The binder covers a surface of HisF, a subunit of imidazole glycerol phosphate synthase, where both ends of the target chain lie alongside several loops and short stretches of helix and strand. All structures and binding effects described here are computed, and however plausible, none has been measured.

Target sequence: MLTKRIIPCLDMRGGKVVKGINFQNIKEVGDPPTMAIDYEGQGADEITFLDISASQEERATMLDVVTKTAEGLNIPLCVGGGIRTAQDVRNTLNAGADKVSINSAAVQNPDIITECSDAFGCQCIVVAIDGKWKDNHWEVVTHGGTRFTGIDVLEWAKEAEDRGAGEILFTSMDADGVKTGYDIEPTRLIADEVSIPVIASGGCGSKEHILEVFQQTNVSAALAASIFHYKEYTVAEVKEYLRDNGVCVR

Starting minibinder: MDIYDHYKKIKYYVNSDEVFNYVKDVILTEPALGKKEFFKFIFVFSPYLTEEQLEELKKLADKVKD

Computed backbone of the complex, before any changes:
């Protein structure tokens, strides 16, 4: 049986964790490489860094952090945010990332998916999809959820797969930050539409929410941030709970 | 040959036995890639592997001389 994955996500700017963690938690948990290694020790299956840096200098600092983190990890490191070109993907992989997540650039120029897949193999290429309910469908959004594109989420997920993506990272912007659970319906529809692995994101507030998304959808992984960063759960505690409820985890 | 040349040789929507056999063959035939690269290679393909297959590959990679 294929195993389900638990993926802590660190929202980062200029090499520091910023989203989902207040300044007090940042002072208490250390730097991002230390946090990633701690999550690996708890049993995390992968780590995702989401870079929201705004400048070339901040992005260069981010790649140094990627290198330091990758030297200490024996689980995959996925890096996303600010990826615009195949050269950006190459630079990120060369820094030590195992996977690269592409969002807005792929929406604007879908050929980048095929270009990167042809150059690096599809298993390294994650297409991140942010979706929001509008006009009786889930629509792709960009710019942190502020710009509707007119593109249907299911159609875009299938196109990303057809163009050579190896995984889909789906974030429901309607659920993100609310902590009332993953958005089951769009997540299930995407996971049923594509044959590549889907990672559920947005809305996680408890271990029960992770169980729910695995029981009610065919996602291969659940991505979460605040429940781990605020130490409400360890990854090991979540995995024990999932095992006790019949979910196959590593 | 680098790790990306190996990444490009497999269609990863194939069944888990084909992924397992391919990854196993790379570990056995390319020992110069090194132990750390083999673990990263195994884990990048892990969404397509059973728990038993993953454990077997990890044991195989652990035998590779640094």
């Amino acid at each position: 049986m294929l195993t389900k994955r638990i993926i802590p996500c660190l929202d980062m700017r200029g090499g520091k964790v910023v989203k989902g963690i207040n300044f007090q938690n940042i002072k208490e948990v250390g730097d991002p490489p230390t946090m990633a290694i701690d999550y690996e020790g708890q049993g995390a299956d992968e780590i995702t860094f989401l870079d929201i840096s705004a400048s070339q200098e901040e992005r260069a600092t981010m790649l140094d952090v990627v290198t330091k983190t990758a030297e200490g990890l024996n689980i995959p490191l996925c890096v996303g945010g600010g990826i615009r070109t195949a050269q950006d993907v190459r630079n990120t992989l060369n820094a030590g990332a195992d996977k690269v997540s592409i969002n807005s650039a792929a929406v604007q120029n879908p050929d980048i998916i095929t270009e990167c897949s042809d150059a690096f193999g599809c298993q390294c290429i994650v297409v991140a999809i942010d979706g929001k309910w509008k006009d009786n469908h889930w629509e792709v959004v960009t710019h942190g959820g502020t710009r509707f594109t007119g593109i249907d989420v299911l159609e875009w997920a299938k196109e990303a797969e057809d163009r050579g993506a190896g995984e889909i990272l789906f974030t429901s912007m309607d659920a993100d930050g609310v902590k009332t659970g993953y958005d089951i319906e769009p997540t299930r529809l995407i996971a049923d539409e594509v044959s590549i692995p889907v990672i559920a994101s947005g809305g996680c507030g408890s271990k029960e929410h992770i169980l729910e998304v695995f029981q009610q959808t065919n996602v291969s992984a659940a991505l979460a941030a605040s429940i781990f960063h605020y130490k409400e759960y360890t990854v090991a505690e979540v995995k024990e709970y999932l095992r006790d409820n019949g979910v196959c985890v590593r | 040959m680098d790790i990306y040349d190996h990444y490009k040789k497999i269609k990863y929507y194939v069944n888990s036995d084909e992924v397992f056999n391919y990854v196993k063959d790379v570990i056995l035939t390319e020992p110069a890639l090194g132990k750390k690269e083999f673990f990263k290679f195994i884990f990048v393909f892990s969404p397509y592997l059973t728990e038993e297959q993953l454990e077997e590959l990890k044991k195989l990679a652990d035998k590779v001389k640094d």

The binder's first helix lies against target L93 and A119 to C124. Its third helix runs from target A70 past D98 to P197, and its fourth meets T3 and R250. Each trial mutates the template, meaning the best binder so far, and is compared with it.

In trial 1, the binder is altered by Y4W, P47A, Y48E and L49I. Its predicted grip on the target is greatly loosened, and no reliable pose emerges. In the template, Y4 rests on target L93, F120 and C124, P47 on R5 and P197, and Y48 on P197 with a hydrogen bond to the G166 backbone, while L49 only grazes the target. A bulkier ring at 4 or a charge at 48 may disturb this packing, but the causes cannot be separated.

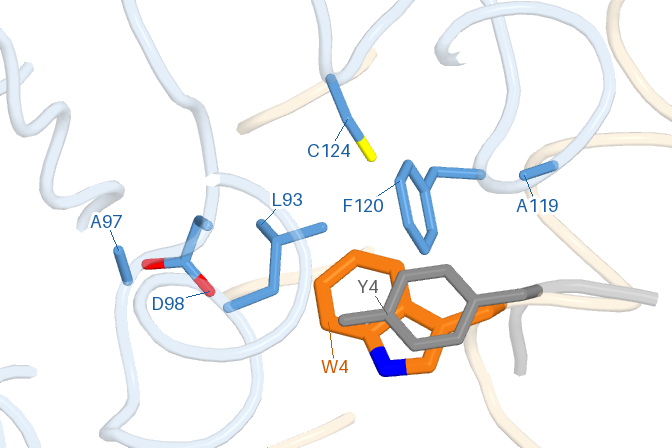
Y4W near target L93, F120 and C124, with the old side chain in gray, the new in orange and target residues in blue. These views use one predicted model apiece and draw its polar contacts as dashes; the text counts only contacts that most of the models share.

Trial 2 modifies the binder through Y4F, Y7H, Y48M and L54W, and its predicted affinity holds steady. F4 keeps target L93 and C124 but loses F120, and H7 gives up the tyrosine's contacts with Q123 and C124. M48 stays on P197 without the hydrogen bond, and W54 stays on R250. New contacts from binder K9 to target A119 and F120 may offset the losses. The template is unchanged.

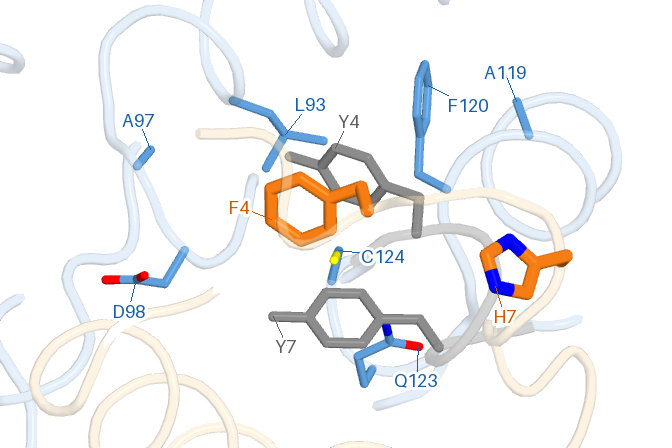
Y4F and Y7H beside target L93, F120, Q123 and C124.

For Y7R, K36M, K40D and L49K in trial 3, predicted binding is sharply down, and the binder cannot be placed with confidence. Methionine cannot make K36's hydrogen bonds to the target backbone at A70 and E71. K40D replaces a salt bridge to target D98 with a like charge, a plausible source of repulsion, although the loss of the Y7 ring and the added charge at 49 may also contribute.

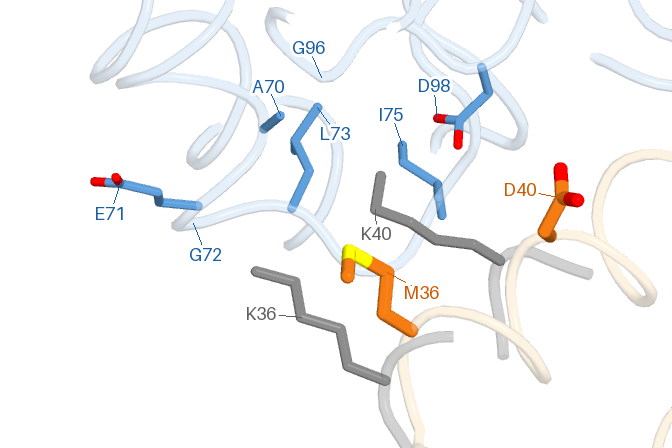
K40D and K36M laid onto the template's pose, near target A70, E71 and D98.

Under S16G, K40F, L49M and T50Y in trial 4, modelled binding is much worse, again without a dependable pose. Binder S16 and L49 sit at the fringe of the interface, and T50 lies against target M1. Phenylalanine at 40 cannot pair with target D98, so a second poor result accompanies the loss of this lysine. Glycine may also destabilize the second helix.

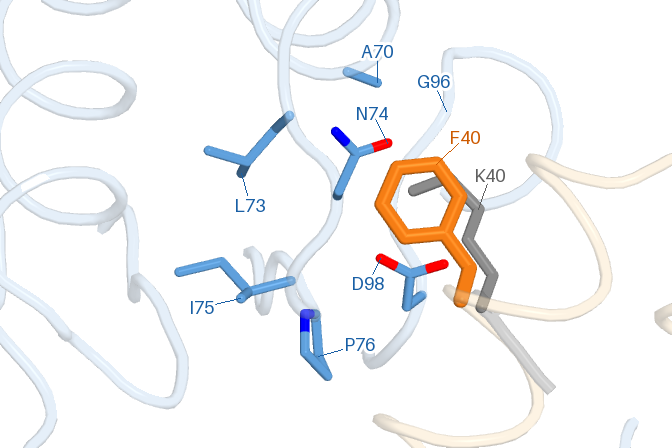
K40F among target N74, I75, P76 and D98.

The verdict on L54F in trial 5 is improved predicted binding. Like leucine, the phenylalanine on the fourth helix lies against target R250, and its flat ring may cover the long arginine side chain better. The hydrogen bond to R250 passes from binder S46 to the L49 backbone, and K8 gains contact with target G121. This variant becomes the template.

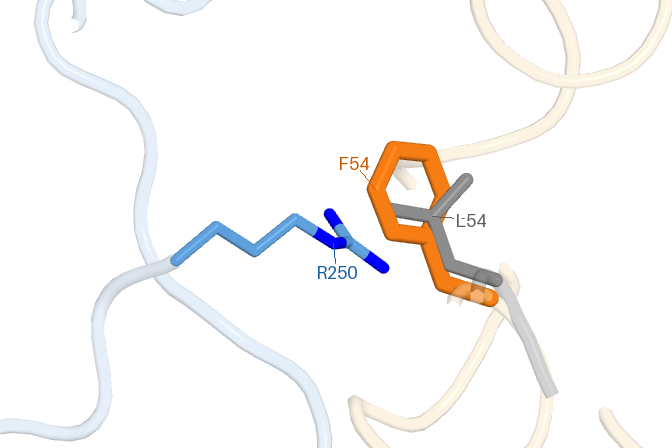
L54F next to target R250.

In trial 6, the binder is altered by F45E, P47K, Y48R and F54I. Its computed grip is far weaker, with no trustworthy pose. Charged residues replace F45 on target Q123, P47 on R5 and P197, and Y48 on P197, while position 54 loses its ring at R250. Positive charge near target R5 and the loss of nonpolar cover over P197 are possible causes.

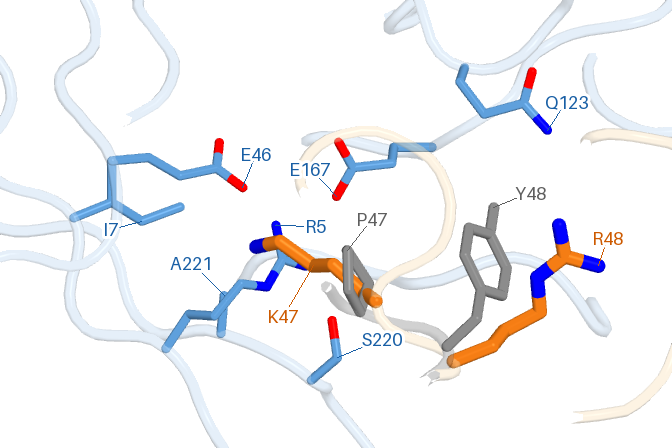
P47K and Y48R laid onto the template's pose, near target R5, E46 and E167.

Trial 7 modifies the first helix through Y7F, I10Y and Y12D, and predicted affinity falls. F7 shifts from target C124 to C122 and Q123. Y10 has no lasting contact, whereas the I10 backbone bonds to Q123. The short, charged D12 gives up the tyrosine's packing on C122 and I196 and only brushes S195, and binder K8 leaves G121. The helix appears less well seated, and the template is retained.

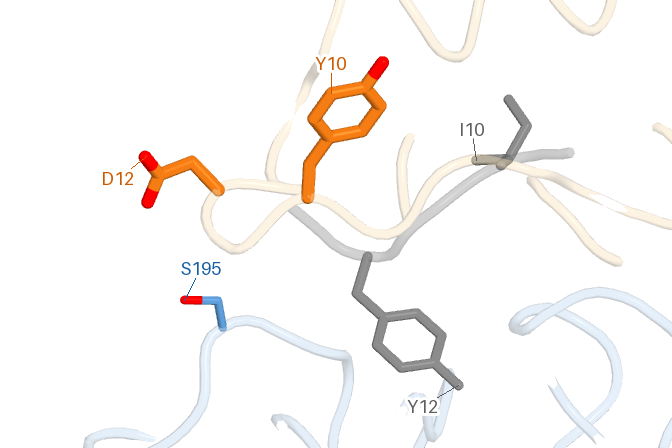
Y12D and I10Y near target S195, with the old binder laid onto the new pose.

For V44W, P47Y and F54S in trial 8, predicted binding is far down, and the pose is unresolved. Large rings replace the compact V44, at target Q123, and P47, at R5 and P197, which may crowd the third helix away from the surface. Serine also removes most of the nonpolar area that position 54 presents to R250.

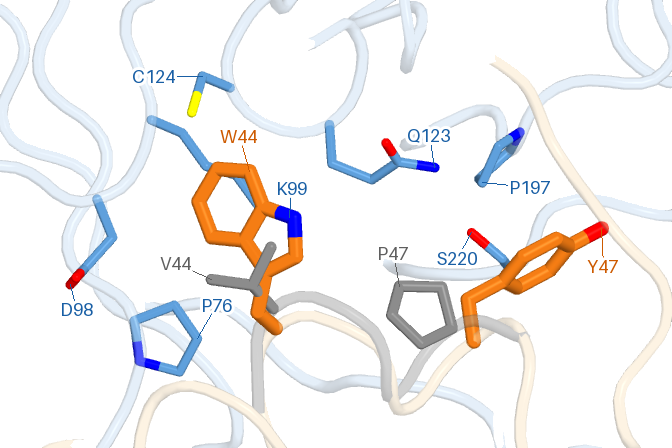
P47Y and V44W among target P76, K99, Q123 and P197.

Under F43Y in trial 9, modelled binding is better. The ring on the third helix covers target N74, I75 and P76 both before and after, and the bond from the binder L49 backbone to R250 disappears. The added hydroxyl may suit this partly polar site, but the contacts do not account for the gain. F43Y is carried forward.

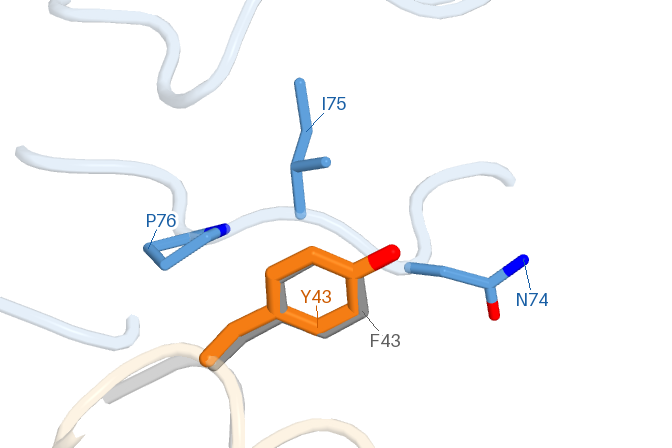
F43Y against target N74, I75 and P76.

The verdict on Y4F in trial 10 is greatly reduced predicted binding. Without the hydroxyl, the ring keeps target L93 and C124 but loses F120, while binder Y12 and Y13 leave C122, I196 and S195. A salt bridge from K11 to target D118 and hydrogen bonds from Y48 to G166 and E51 to M1 do not compensate. The first helix may have shifted, but F4 also loses F120 in the neutral trial 2, so that loss is an incomplete explanation.

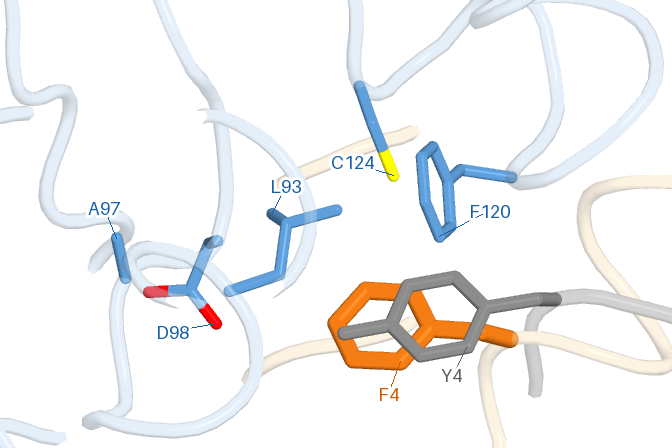
Y4F near target L93, F120 and C124.

In trial 11, the binder is altered by Y4F, K11Q, F45R and F54I. Its predicted grip is tightened. Here F4 retains target L93, F120 and C124. Where K11 only skims Q123, Q11 lies on G121 and C122 and bonds to the C122 backbone. R45 adds a hydrogen bond to its predecessor's packing on Q123, and I54 stays on R250. The binder Y7 backbone also bonds to Q123, and K36 and F39 engage N74.

Binder Y12 and Y13 lose the same contacts as in trial 10, so the new polar anchors plausibly make the difference, though no mutation can be credited singly. All four enter the template, including the Y4F that fares badly alone.

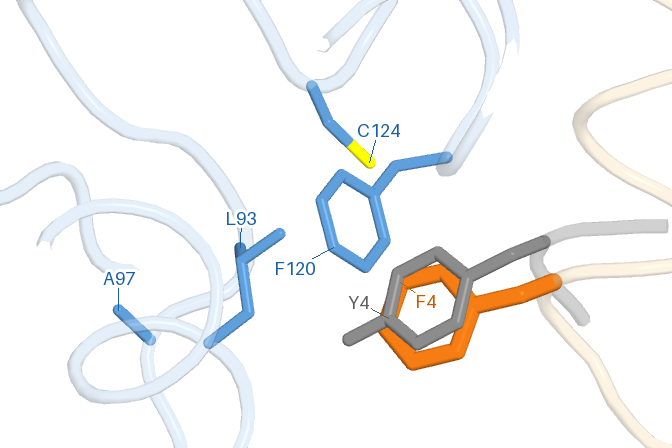
Y4F beside target L93, A97, F120 and C124.

Trial 12 modifies the binder through Y7H, K8R and Y43E, and predicted affinity falls steeply, leaving no credible pose. In the template, Y7 lies on target Q123 and C124, K8 on A119 and F120, and Y43 on N74 to P76 and R250. Since H7 is tolerated in trial 2 and K8R preserves charge, exchanging the ring at 43 for a carboxylate is the likeliest cause.

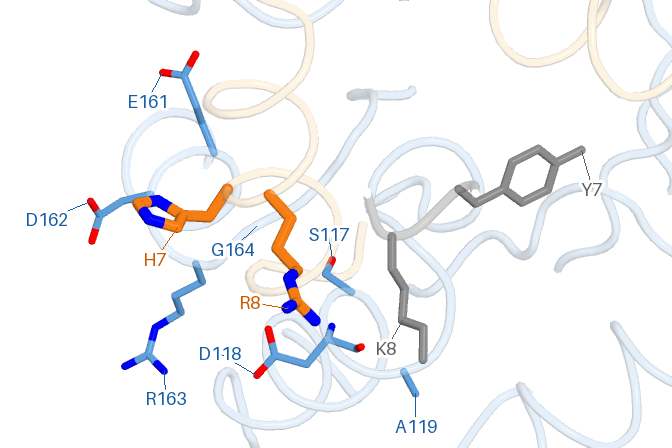
K8R and Y7H laid onto the template's pose, near target S117, D118 and A119.

For E37Q, E51L and K58E in trial 13, predicted binding is up. L51 keeps the glutamate's backbone bond to target M1 and its packing on T3 and C248, and extends to R250. E58 forms a salt bridge with R250, where the lysine has no steady contact, and Y43 gains a hydrogen bond to the same arginine as S46 loses one. Position 37 remains off the interface. Nonpolar packing and complementary charge around R250 probably help, and all three mutations join the template.

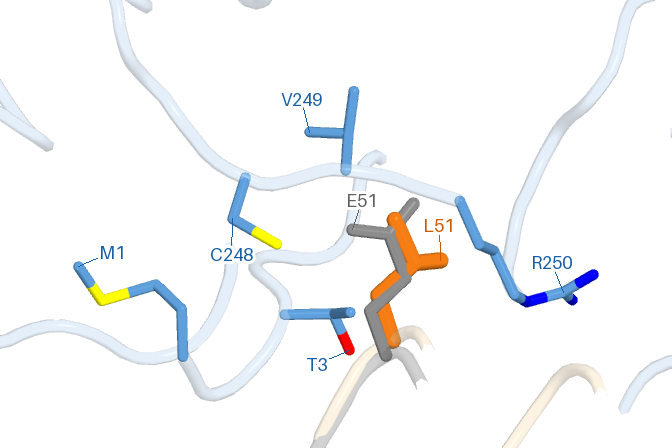
E51L among target M1, T3, C248 and R250.

Under P47A in trial 14, modelled binding is essentially unaffected. Alanine keeps target P197 but loses R5. The binder backbone at L49 and L51 gains hydrogen bonds to T3, while L51 stops packing against it. A small side chain seems sufficient here, which suggests that P47A alone does not explain trial 1. The template keeps proline.

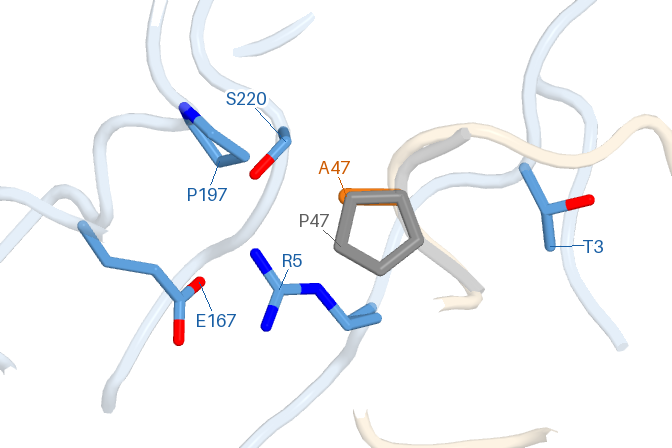
P47A near target T3, R5 and P197.

The verdict on L51M in trial 15 is about unchanged predicted binding. Methionine preserves the leucine's contacts and adds target V249, so either nonpolar chain appears to fit. Binder V44 leaves K99, and both the Y43 hydrogen bond and the E58 salt bridge to R250 vanish, which cautions against treating either as essential. Leucine stays.

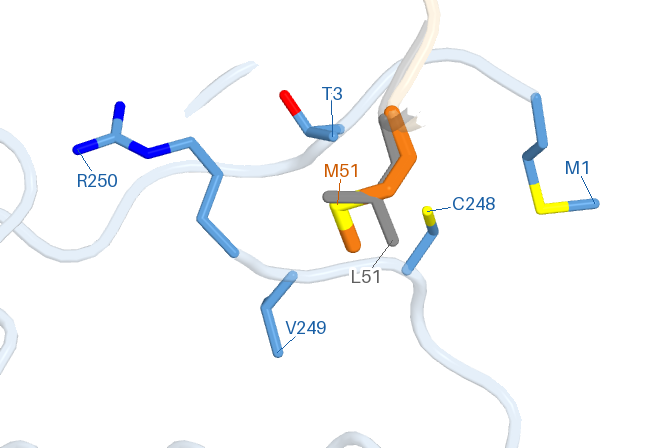
L51M among target M1, T3 and C248 to R250.

In trial 16, the binder is altered by Y7M. Its predicted grip stays much as it is. Methionine still touches target Q123, but the backbone bond to it and the C124 contact are lost, and binder F4 leaves L93 and C124. K8 may compensate by bonding to the target backbone at D118 and A119. The template keeps tyrosine.

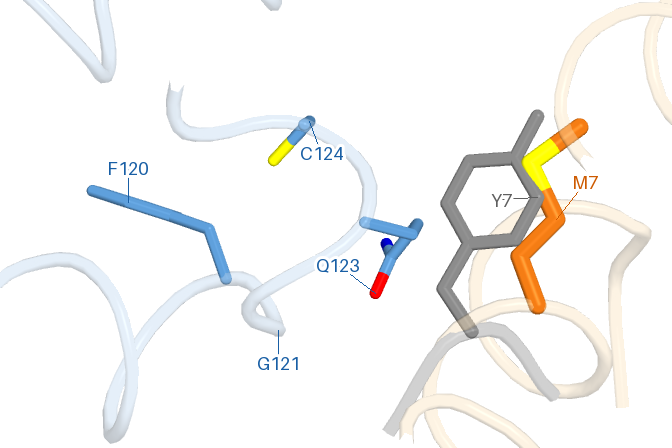
Y7M beside target F120, G121, Q123 and C124.

Trial 17 modifies the binder through Y7L, K8L, Y43V and R45L, and predicted affinity drops markedly. L7 keeps target Q123 but not C124, and L8 adds G121 to the lysine's contacts. V43 reaches only P76, giving up N74, I75 and R250, and L45 cannot hydrogen-bond to Q123. Binder K36 also loses its bonds to L73 and N74, and F4 leaves F120. The smaller side chain at 43 and the loss of polar bonds probably share responsibility.

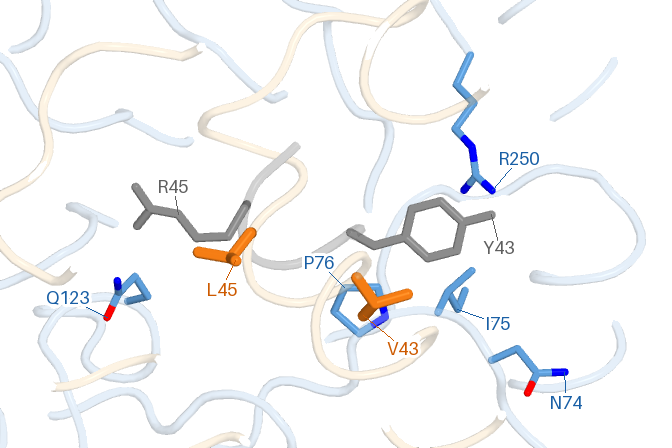
Y43V and R45L near target N74, P76, Q123 and R250.

The best design overall comes from trial 13 and carries Y4F, K11Q, E37Q, F43Y, F45R, E51L, L54I and K58E. It has a confidently modelled interface and is predicted to bind far better than the starting binder.

Final minibinder: MDIFDHYKKIQYYVNSDEVFNYVKDVILTEPALGKKQFFKFIYVRSPYLTLEQIEELEKLADKVKD

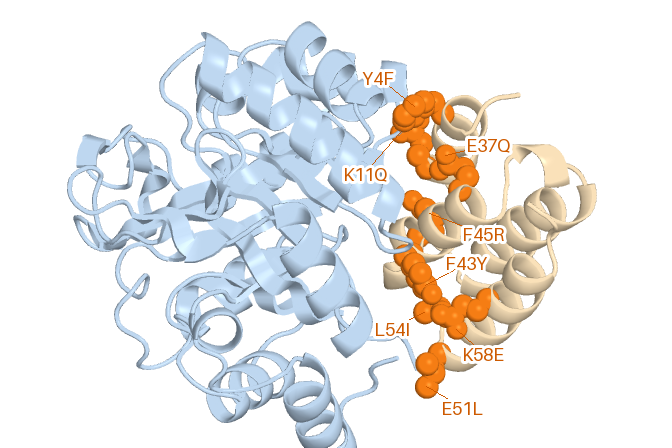
The final complex, with the target in pale blue, the binder in pale orange and side chains that differ from the start as orange spheres.

The predictions favor an aromatic ring at binder position 43, preferably tyrosine, over target N74 to P76, flanked by lysines at 36 for the target backbone and at 40 for D98. On the first helix, they favor a ring at 4 against L93, F120 and C124. Phenylalanine there is part of an improvement only in the combination that includes Q11 and R45, which hydrogen-bond to target C122 and Q123. Position 7 is more permissive. Around the target's chain ends, the predictions favor leucine or methionine at 51 and a sizeable nonpolar residue at 54, with glutamate at 58 a plausible partner for R250. Compact residues suit positions 44 and 47.

The models disfavor removing the lysine at 40, shrinking or charging 43, placing bulk at 44 or 47, and putting charge at 47 or 48 beside target P197. These warnings come from combined mutations, so each remains an inference about the individual position.